Biochemist: The target is ribosome-associated translation inhibitor RaiA, from the Patescibacteria group: MEIIFKSKNFSLTPSVEDYVQKKIKTLEKFLKNFNQETIKFEVEVGRTTYHHRSGDIFRAEINLSLGGRLLRAESEQDDLFAAIDEVRDDLEQEIKKFKAKKDTIFIRGARSIKKKFGLSGLARFKE

The starting minibinder is: MEEEIRRLIREVKRLIREMREEGLINEEEMDALFQFMRMIIYISPGDPAEMIRNLRYQIRMLREIARQRRSQ

Predicted structure:
């Protein structure tokens, strides 16, 4: 897996990079079935200065590439690590949703073909 | 995996065209079967094992269709 870091109005430190890498590592179990060579994470962290400078707002964004598909999550929080946590959690849900949608599309397509051709009893998976 | 995927795609195409040439399916039916193959490829980027399983499933469907149409 490849991880690319970017920042805006924020100096990346090893501790931020390590924290992000740790959080991304917790997502690996949901990605085991994918071709690992095609997985790329693009991470952006930054400080936003919208309206007021007191009480800085931090933004984290992660873009996950899965063989040409892009899954994205972002968060703005008053604590950068909280923003990273939310992005990680949201991305987990996006991965799960993507996997479920693929299954639904295939099942509906297979059902449509079986109905069109009058097929019955054809099991999806058999050895 | 890429070699197996290419082989399975060729086999799907061959079976569909064979049924069309034999008059077992019409053009609309042939187009639906090609569309199903394209959908399998489209939904499985980055997951070649899933693509292989689904292409193998389509081949089973095609053989069942052919068997039924030849017996009727």
């Amino acid at each position: 897996m490849e991880i690319i870091f970017k920042s805006k109005n924020f100096s990346l430190t090893p501790s931020v990079e390590d924290y992000v890498q740790k959080k991304i590592k917790t997502l690996e179990k949901f990605l085991k079935n994918f071709n690992q060579e095609t997985i790329k994470f693009e991470v952006e962290v930054g400080r936003t200065t919208y309206h007021h400078r007191s009480g800085d707002i931090f933004r984290a964004e992660i873009n996950l590439s899965l063989g040409g598909r892009l899954l994205r999550a972002e968060s703005e929080q008053d604590d950068l690590f909280a923003a990273i946590d939310e992005v990680r959690d949201d991305l987990e849900q996006e991965i799960k949703k993507f996997k479920a949608k693929k299954d639904t599309i295939f099942i509906r397509g297979a059902r449509s073909i079986k109905k069109k051709f009058g097929l019955s009893g054809l099991a999806r998976f058999k050895e | 995996m890429e070699e197996e995927i290419r082989r399975l795609i060729r086999e799907v195409k061959r079976l569909i065209r064979e049924m069309r040439e034999e008059g077992l399916i019409n053009e609309e039916e042939m187009d639906a079967l090609f569309q199903f193959m394209r959908m399998i490829i489209y939904i499985s980027p980055g997951d070649p094992a899933e693509m292989i399983r689904n292409l193998r499933y389509q081949i089973r469907m095609l053989r069942e269709i052919a068997r039924q149409r030849r017996s009727q």

Every structure and binding outcome here is a computer prediction, with nothing measured. What does the binder mutation N54->M do?

Structural biologist: N54, in helix 3, rests against target F106. Predicted affinity hardly moves, so the starting design remains the incumbent. Methionine adds target F125, but binder E50 loses its salt bridge to target K102, among other shifts that may cancel out.

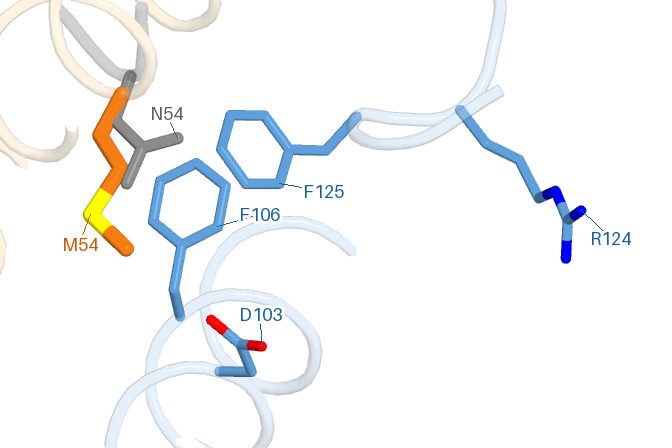
Binder N54->M, with the old side chain gray, the new one orange and target D103, F106, R124 and F125 blue. Here and below, any dashes link polar atoms that lie close in one sampled model; the description keeps to bonds found in a majority of the models.

Biochemist: And I40->Y, in helix 2?

Structural biologist: I40 also touches target F106. Predicted affinity falls sharply. No reliable binding arrangement emerges, though tyrosine may simply be too bulky here.

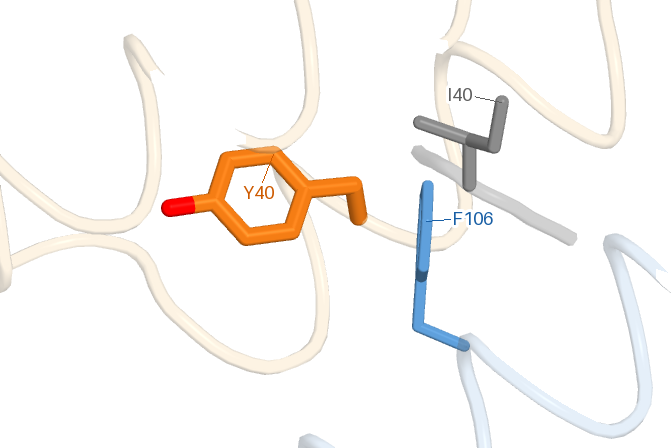
Binder I40->Y beside target F106.

Biochemist: What about D47->H, in the binder's loop?

Structural biologist: D47 contacts target F34 and forms a salt bridge with target K102. Predicted binding is about the same, and the incumbent stays. Histidine keeps F34 and hydrogen-bonds to the backbone of target N33, perhaps compensating for the lost bridge.

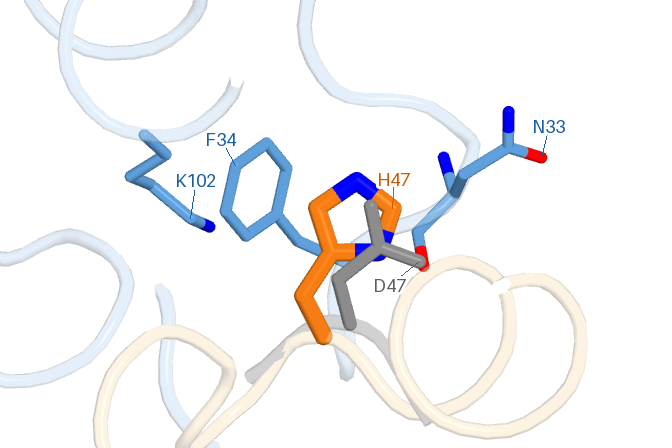
Binder D47->H with target N33, F34 and K102.

Biochemist: How do M39->E and M61->W fare together?

Structural biologist: M39 in helix 2 meets target I105 and F106, while M61 in helix 3 meets target A110 and I113. This design is predicted to bind far more weakly and has no dependable placement. Either burying a charge or inserting a large ring could be responsible.

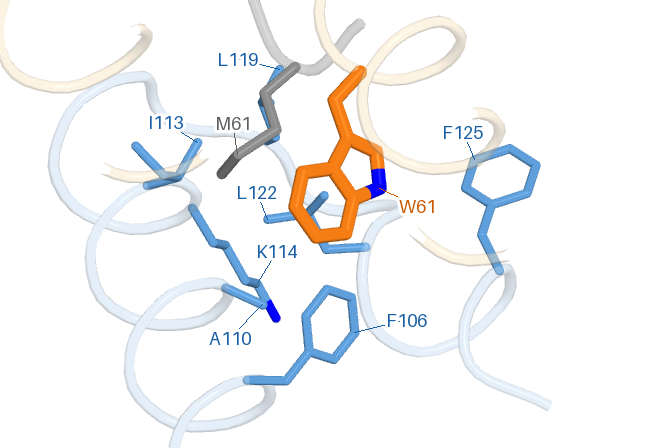
Binder M61->W amid target A110, I113, K114 and L119.

Biochemist: What about M39->L alone?

Structural biologist: This replaces the same methionine against target I105 and F106. Predicted affinity rises, making this the incumbent. Leucine retains only I105, so the contacts don't explain the gain. A less flexible hydrophobic side chain may cost less to hold in place.

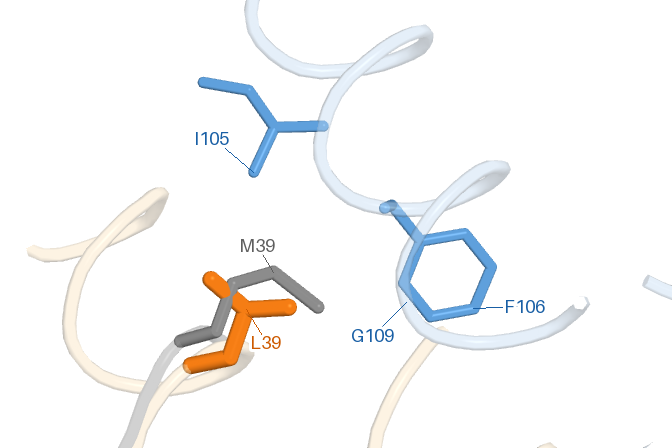
Binder M39->L near target I105, F106 and G109.

Biochemist: Suppose D47->K comes with Y57->R?

Structural biologist: In the incumbent, D47 touches target N33 and F34 and pairs with K102. Binder Y57, in helix 3, lies against target F106 and F125 and hydrogen-bonds to K114. Predicted affinity decreases steeply, leaving no trustworthy complex. Repulsion from target lysines and lost aromatic packing are both plausible causes.

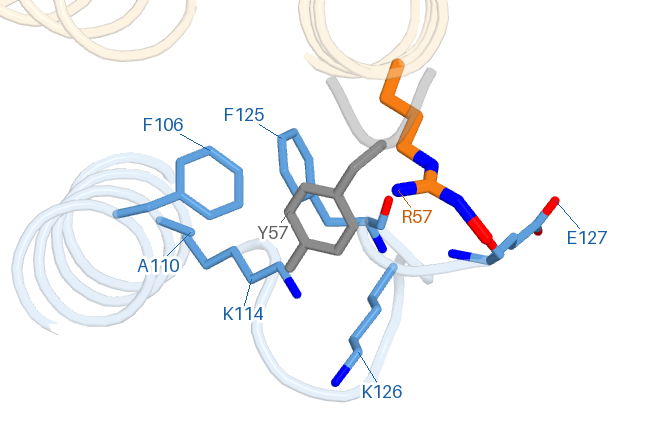
Binder Y57->R with target F106, K114 and F125.

Biochemist: What does I43->V do in helix 2?

Structural biologist: I43 spans target I105 and F106. The design is predicted to bind more weakly, so isoleucine stays. Valine, one carbon smaller, reaches only I105, suggesting that the contact with F106 matters.

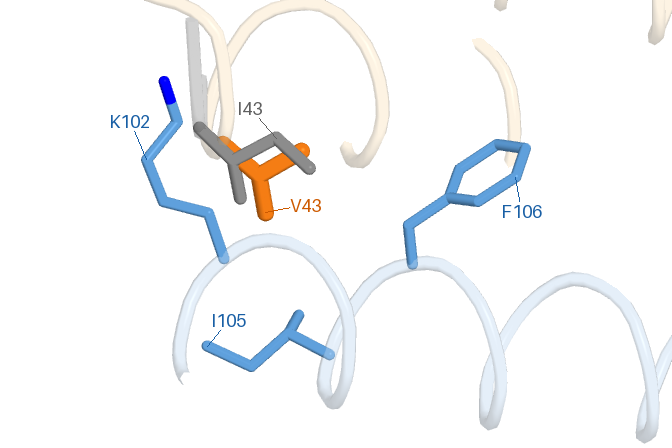
Binder I43->V beside target K102, I105 and F106.

Biochemist: And P45->E, in the loop?

Structural biologist: P45 only grazes target G67 and G68. Predicted affinity increases, and the mutation joins L39 in the incumbent. Glutamate settles against G67, while binder Y57 gains target A110. A freer backbone might help, as might negative charge near target R69, although no salt bridge appears.

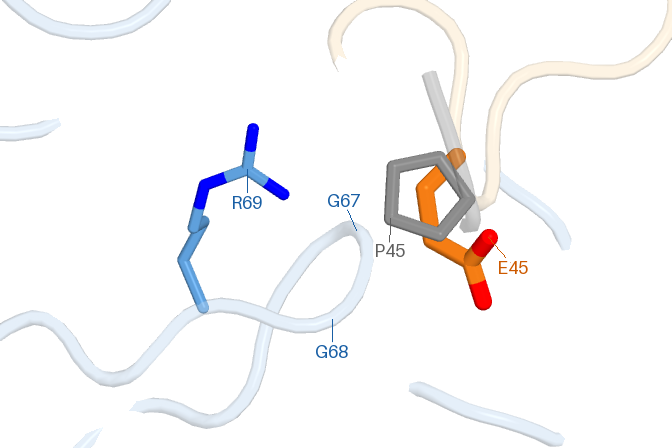
Binder P45->E with target G67, G68 and R69.

Biochemist: How about I25->L with E50->W?

Structural biologist: Loop residue I25 brushes target F117. E50, in helix 3, bridges to target K102 while sitting near the like-charged D103. There is a large fall in predicted affinity. Leucine packs against F117, and tryptophan contacts target K102 and F106 and hydrogen-bonds to D103. However, the salt bridge disappears, and binder Y57 and E64 lose target A110 and L119, respectively. Those losses may outweigh the gains, but neither mutation can be singled out.

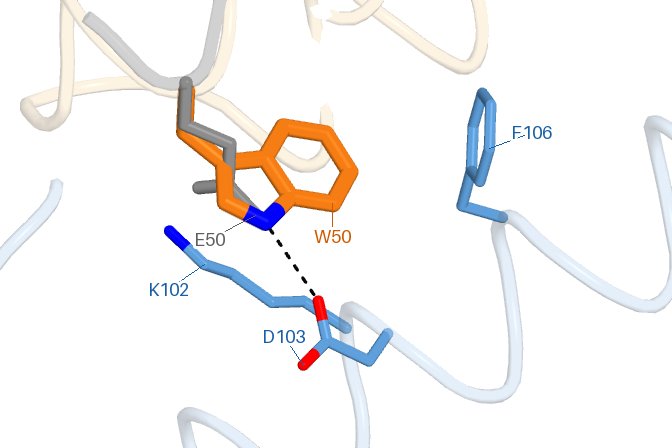
Binder E50->W near target K102, D103 and F106.

Biochemist: What happens with M51->R and R60->M, both in helix 3?

Structural biologist: M51 has no lasting contact with the target, and R60 hydrogen-bonds to the backbone of target A123. The pair is predicted to bind more tightly, so both enter the incumbent. R51 likewise makes no consistent contact, whereas M60 lies against target R124 and F125. Binder M61 trades target L122 for L119 and F125, and binder E64 picks up L122. Better packing along this target loop is a likely reason, though the two mutations' contributions aren't separated.

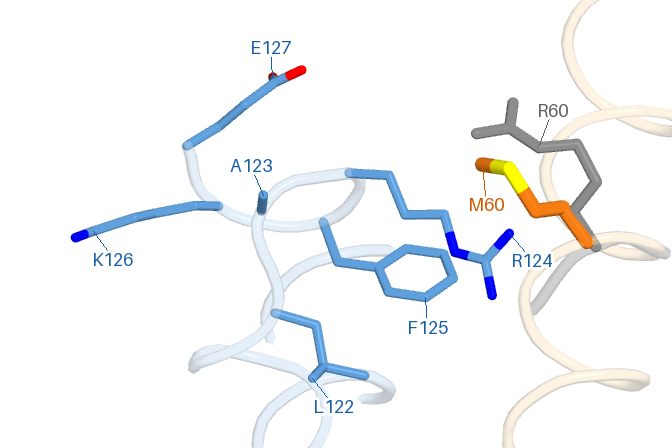
Binder R60->M alongside target L122, A123, R124 and F125.

Biochemist: What does E45->I do?

Structural biologist: E45 now contacts target G67 and G68. Predicted affinity falls, so glutamate is kept. Isoleucine holds only G67. Since glutamate also outperforms proline, this loop position may prefer a flexible, polar or acidic residue.

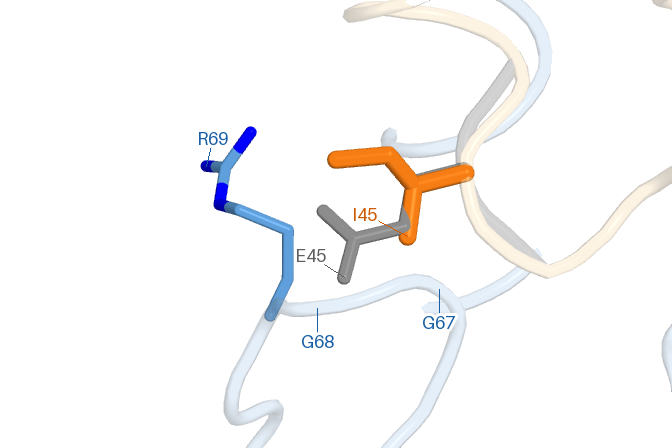
Binder E45->I with target G67, G68 and R69.

Biochemist: And L33->Y together with E45->K?

Structural biologist: L33, in helix 2, sits against target I113 and F117, and E45 against those glycines. The design is predicted to bind much more weakly. Tyrosine keeps both partners, lysine keeps only G68, and binder M60 loses target R124 and F125. The larger ring might shift the binder, or the reversed charge might be unfavorable near target R69.

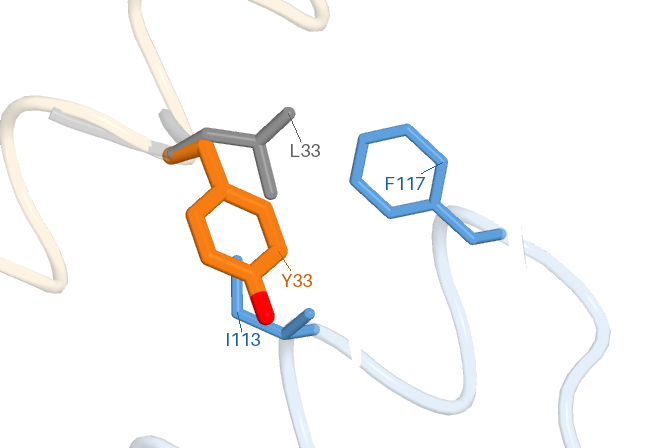
Binder L33->Y beside target I113 and F117.

Biochemist: How does F36->Q fare?

Structural biologist: F36, in helix 2, covers target F106, G109, A110 and I113. Predicted affinity decreases greatly, with no convincing bound structure. The small glycine and alanine probably leave a hollow on the target helix that suits a nonpolar ring better than a polar amide.

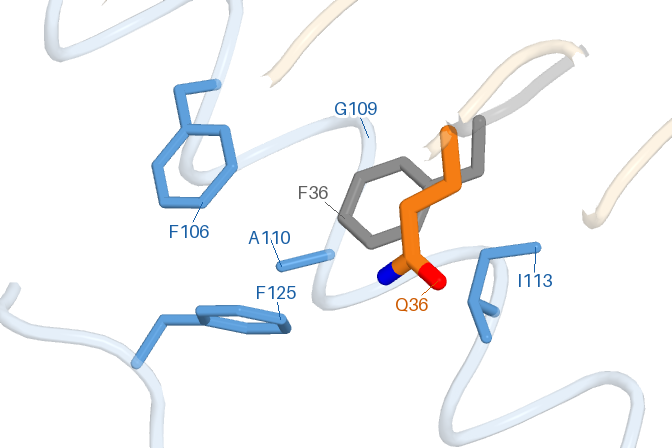
Binder F36->Q with target F106, G109, A110 and I113.

Biochemist: What about P48->V?

Structural biologist: P48 begins helix 3 and just skims target N33 and N35. Predicted affinity falls a long way, and the binder's placement becomes uncertain. Such light contacts don't explain that, but proline may help shape the preceding loop.

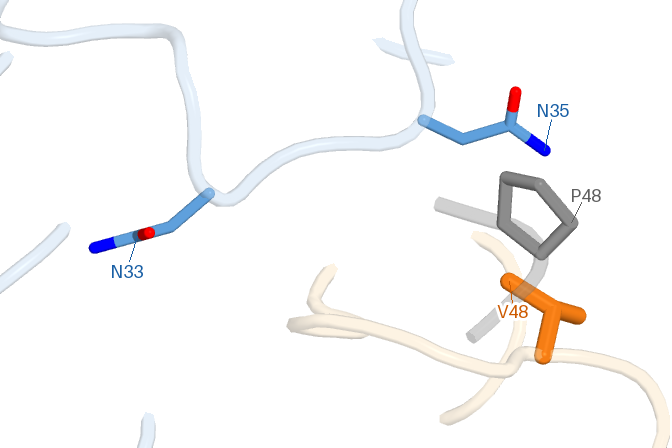
Binder P48->V near target N33 and N35.

Biochemist: And E28->D, in helix 2?

Structural biologist: In the incumbent, E28 scarcely reaches target K116. Predicted affinity is essentially unchanged, so E28 stays. Aspartate keeps the charge and the marginal contact, which probably contributes little.

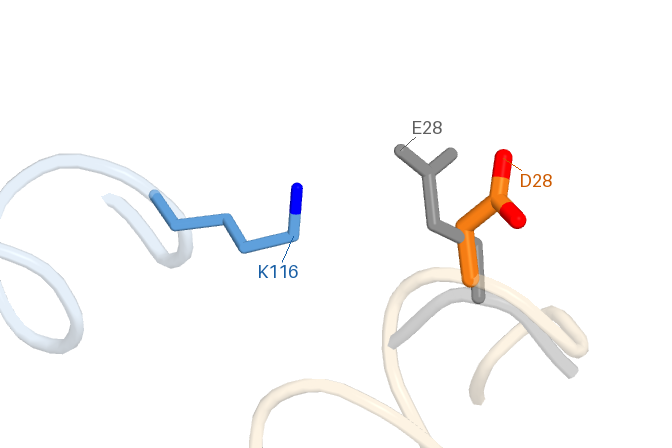
Binder E28->D beside target K116.

Biochemist: What if I43->V and N54->M are combined?

Structural biologist: Both original residues touch target F106, and I43 also meets target I105. Predicted affinity decreases sharply. Valine again loses F106, and methionine again adds target F125. Binder D47 and E50 both lose their bridges to target K102, which may explain a larger drop than with valine alone, although the incumbent has changed since then.

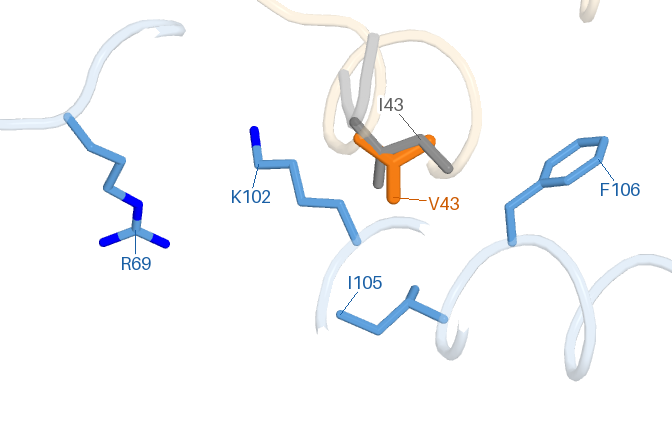
Binder I43->V with target R69, K102, I105 and F106.

Biochemist: Which design is best overall?

Structural biologist: The one carrying M39->L, P45->E, M51->R and R60->M. Its interface is modelled with confidence, and it is predicted to bind far more tightly than the start: MEEEIRRLIREVKRLIREMREEGLINEEEMDALFQFMRLIIYISEGDPAERIRNLRYQIMMLREIARQRRSQ

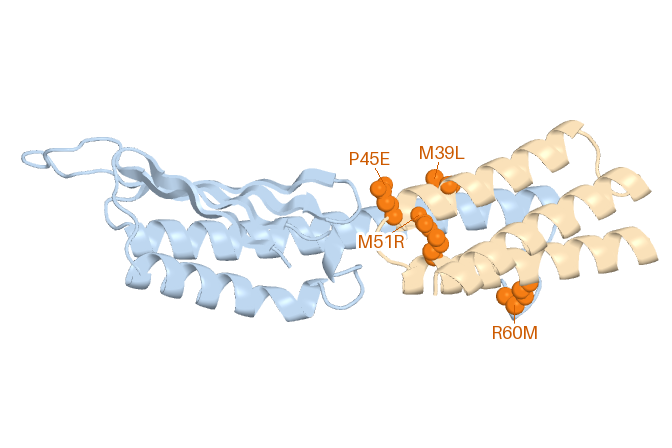
The final complex, with the target pale blue, the binder pale orange and the mutated side chains as orange spheres.

Biochemist: So what does this target want from a binder?

Structural biologist: The predictions favor hydrophobic cover along the target helix from I105 to F117, especially around F106. The binder supplies it with an aromatic F36 and aliphatic L39, I40 and I43, supported by L33, Y57 and M61. Binder M60, favored in combination with R51, extends the packing to target R124 and F125.

Around that core, they favor binder E45 beside target G67 and G68, and binder P48 at the start of helix 3. The best design also keeps acidic D47 and E50 facing target K102, though histidine is tolerated at 47 in the starting design.

On the binder, they argue against glutamine at 36, tyrosine's bulk at 40, a shorter side chain at 43, isoleucine at 45 and valine at 48. Extra contacts alone don't ensure higher predicted affinity, particularly when existing packing or salt bridges are lost in exchange.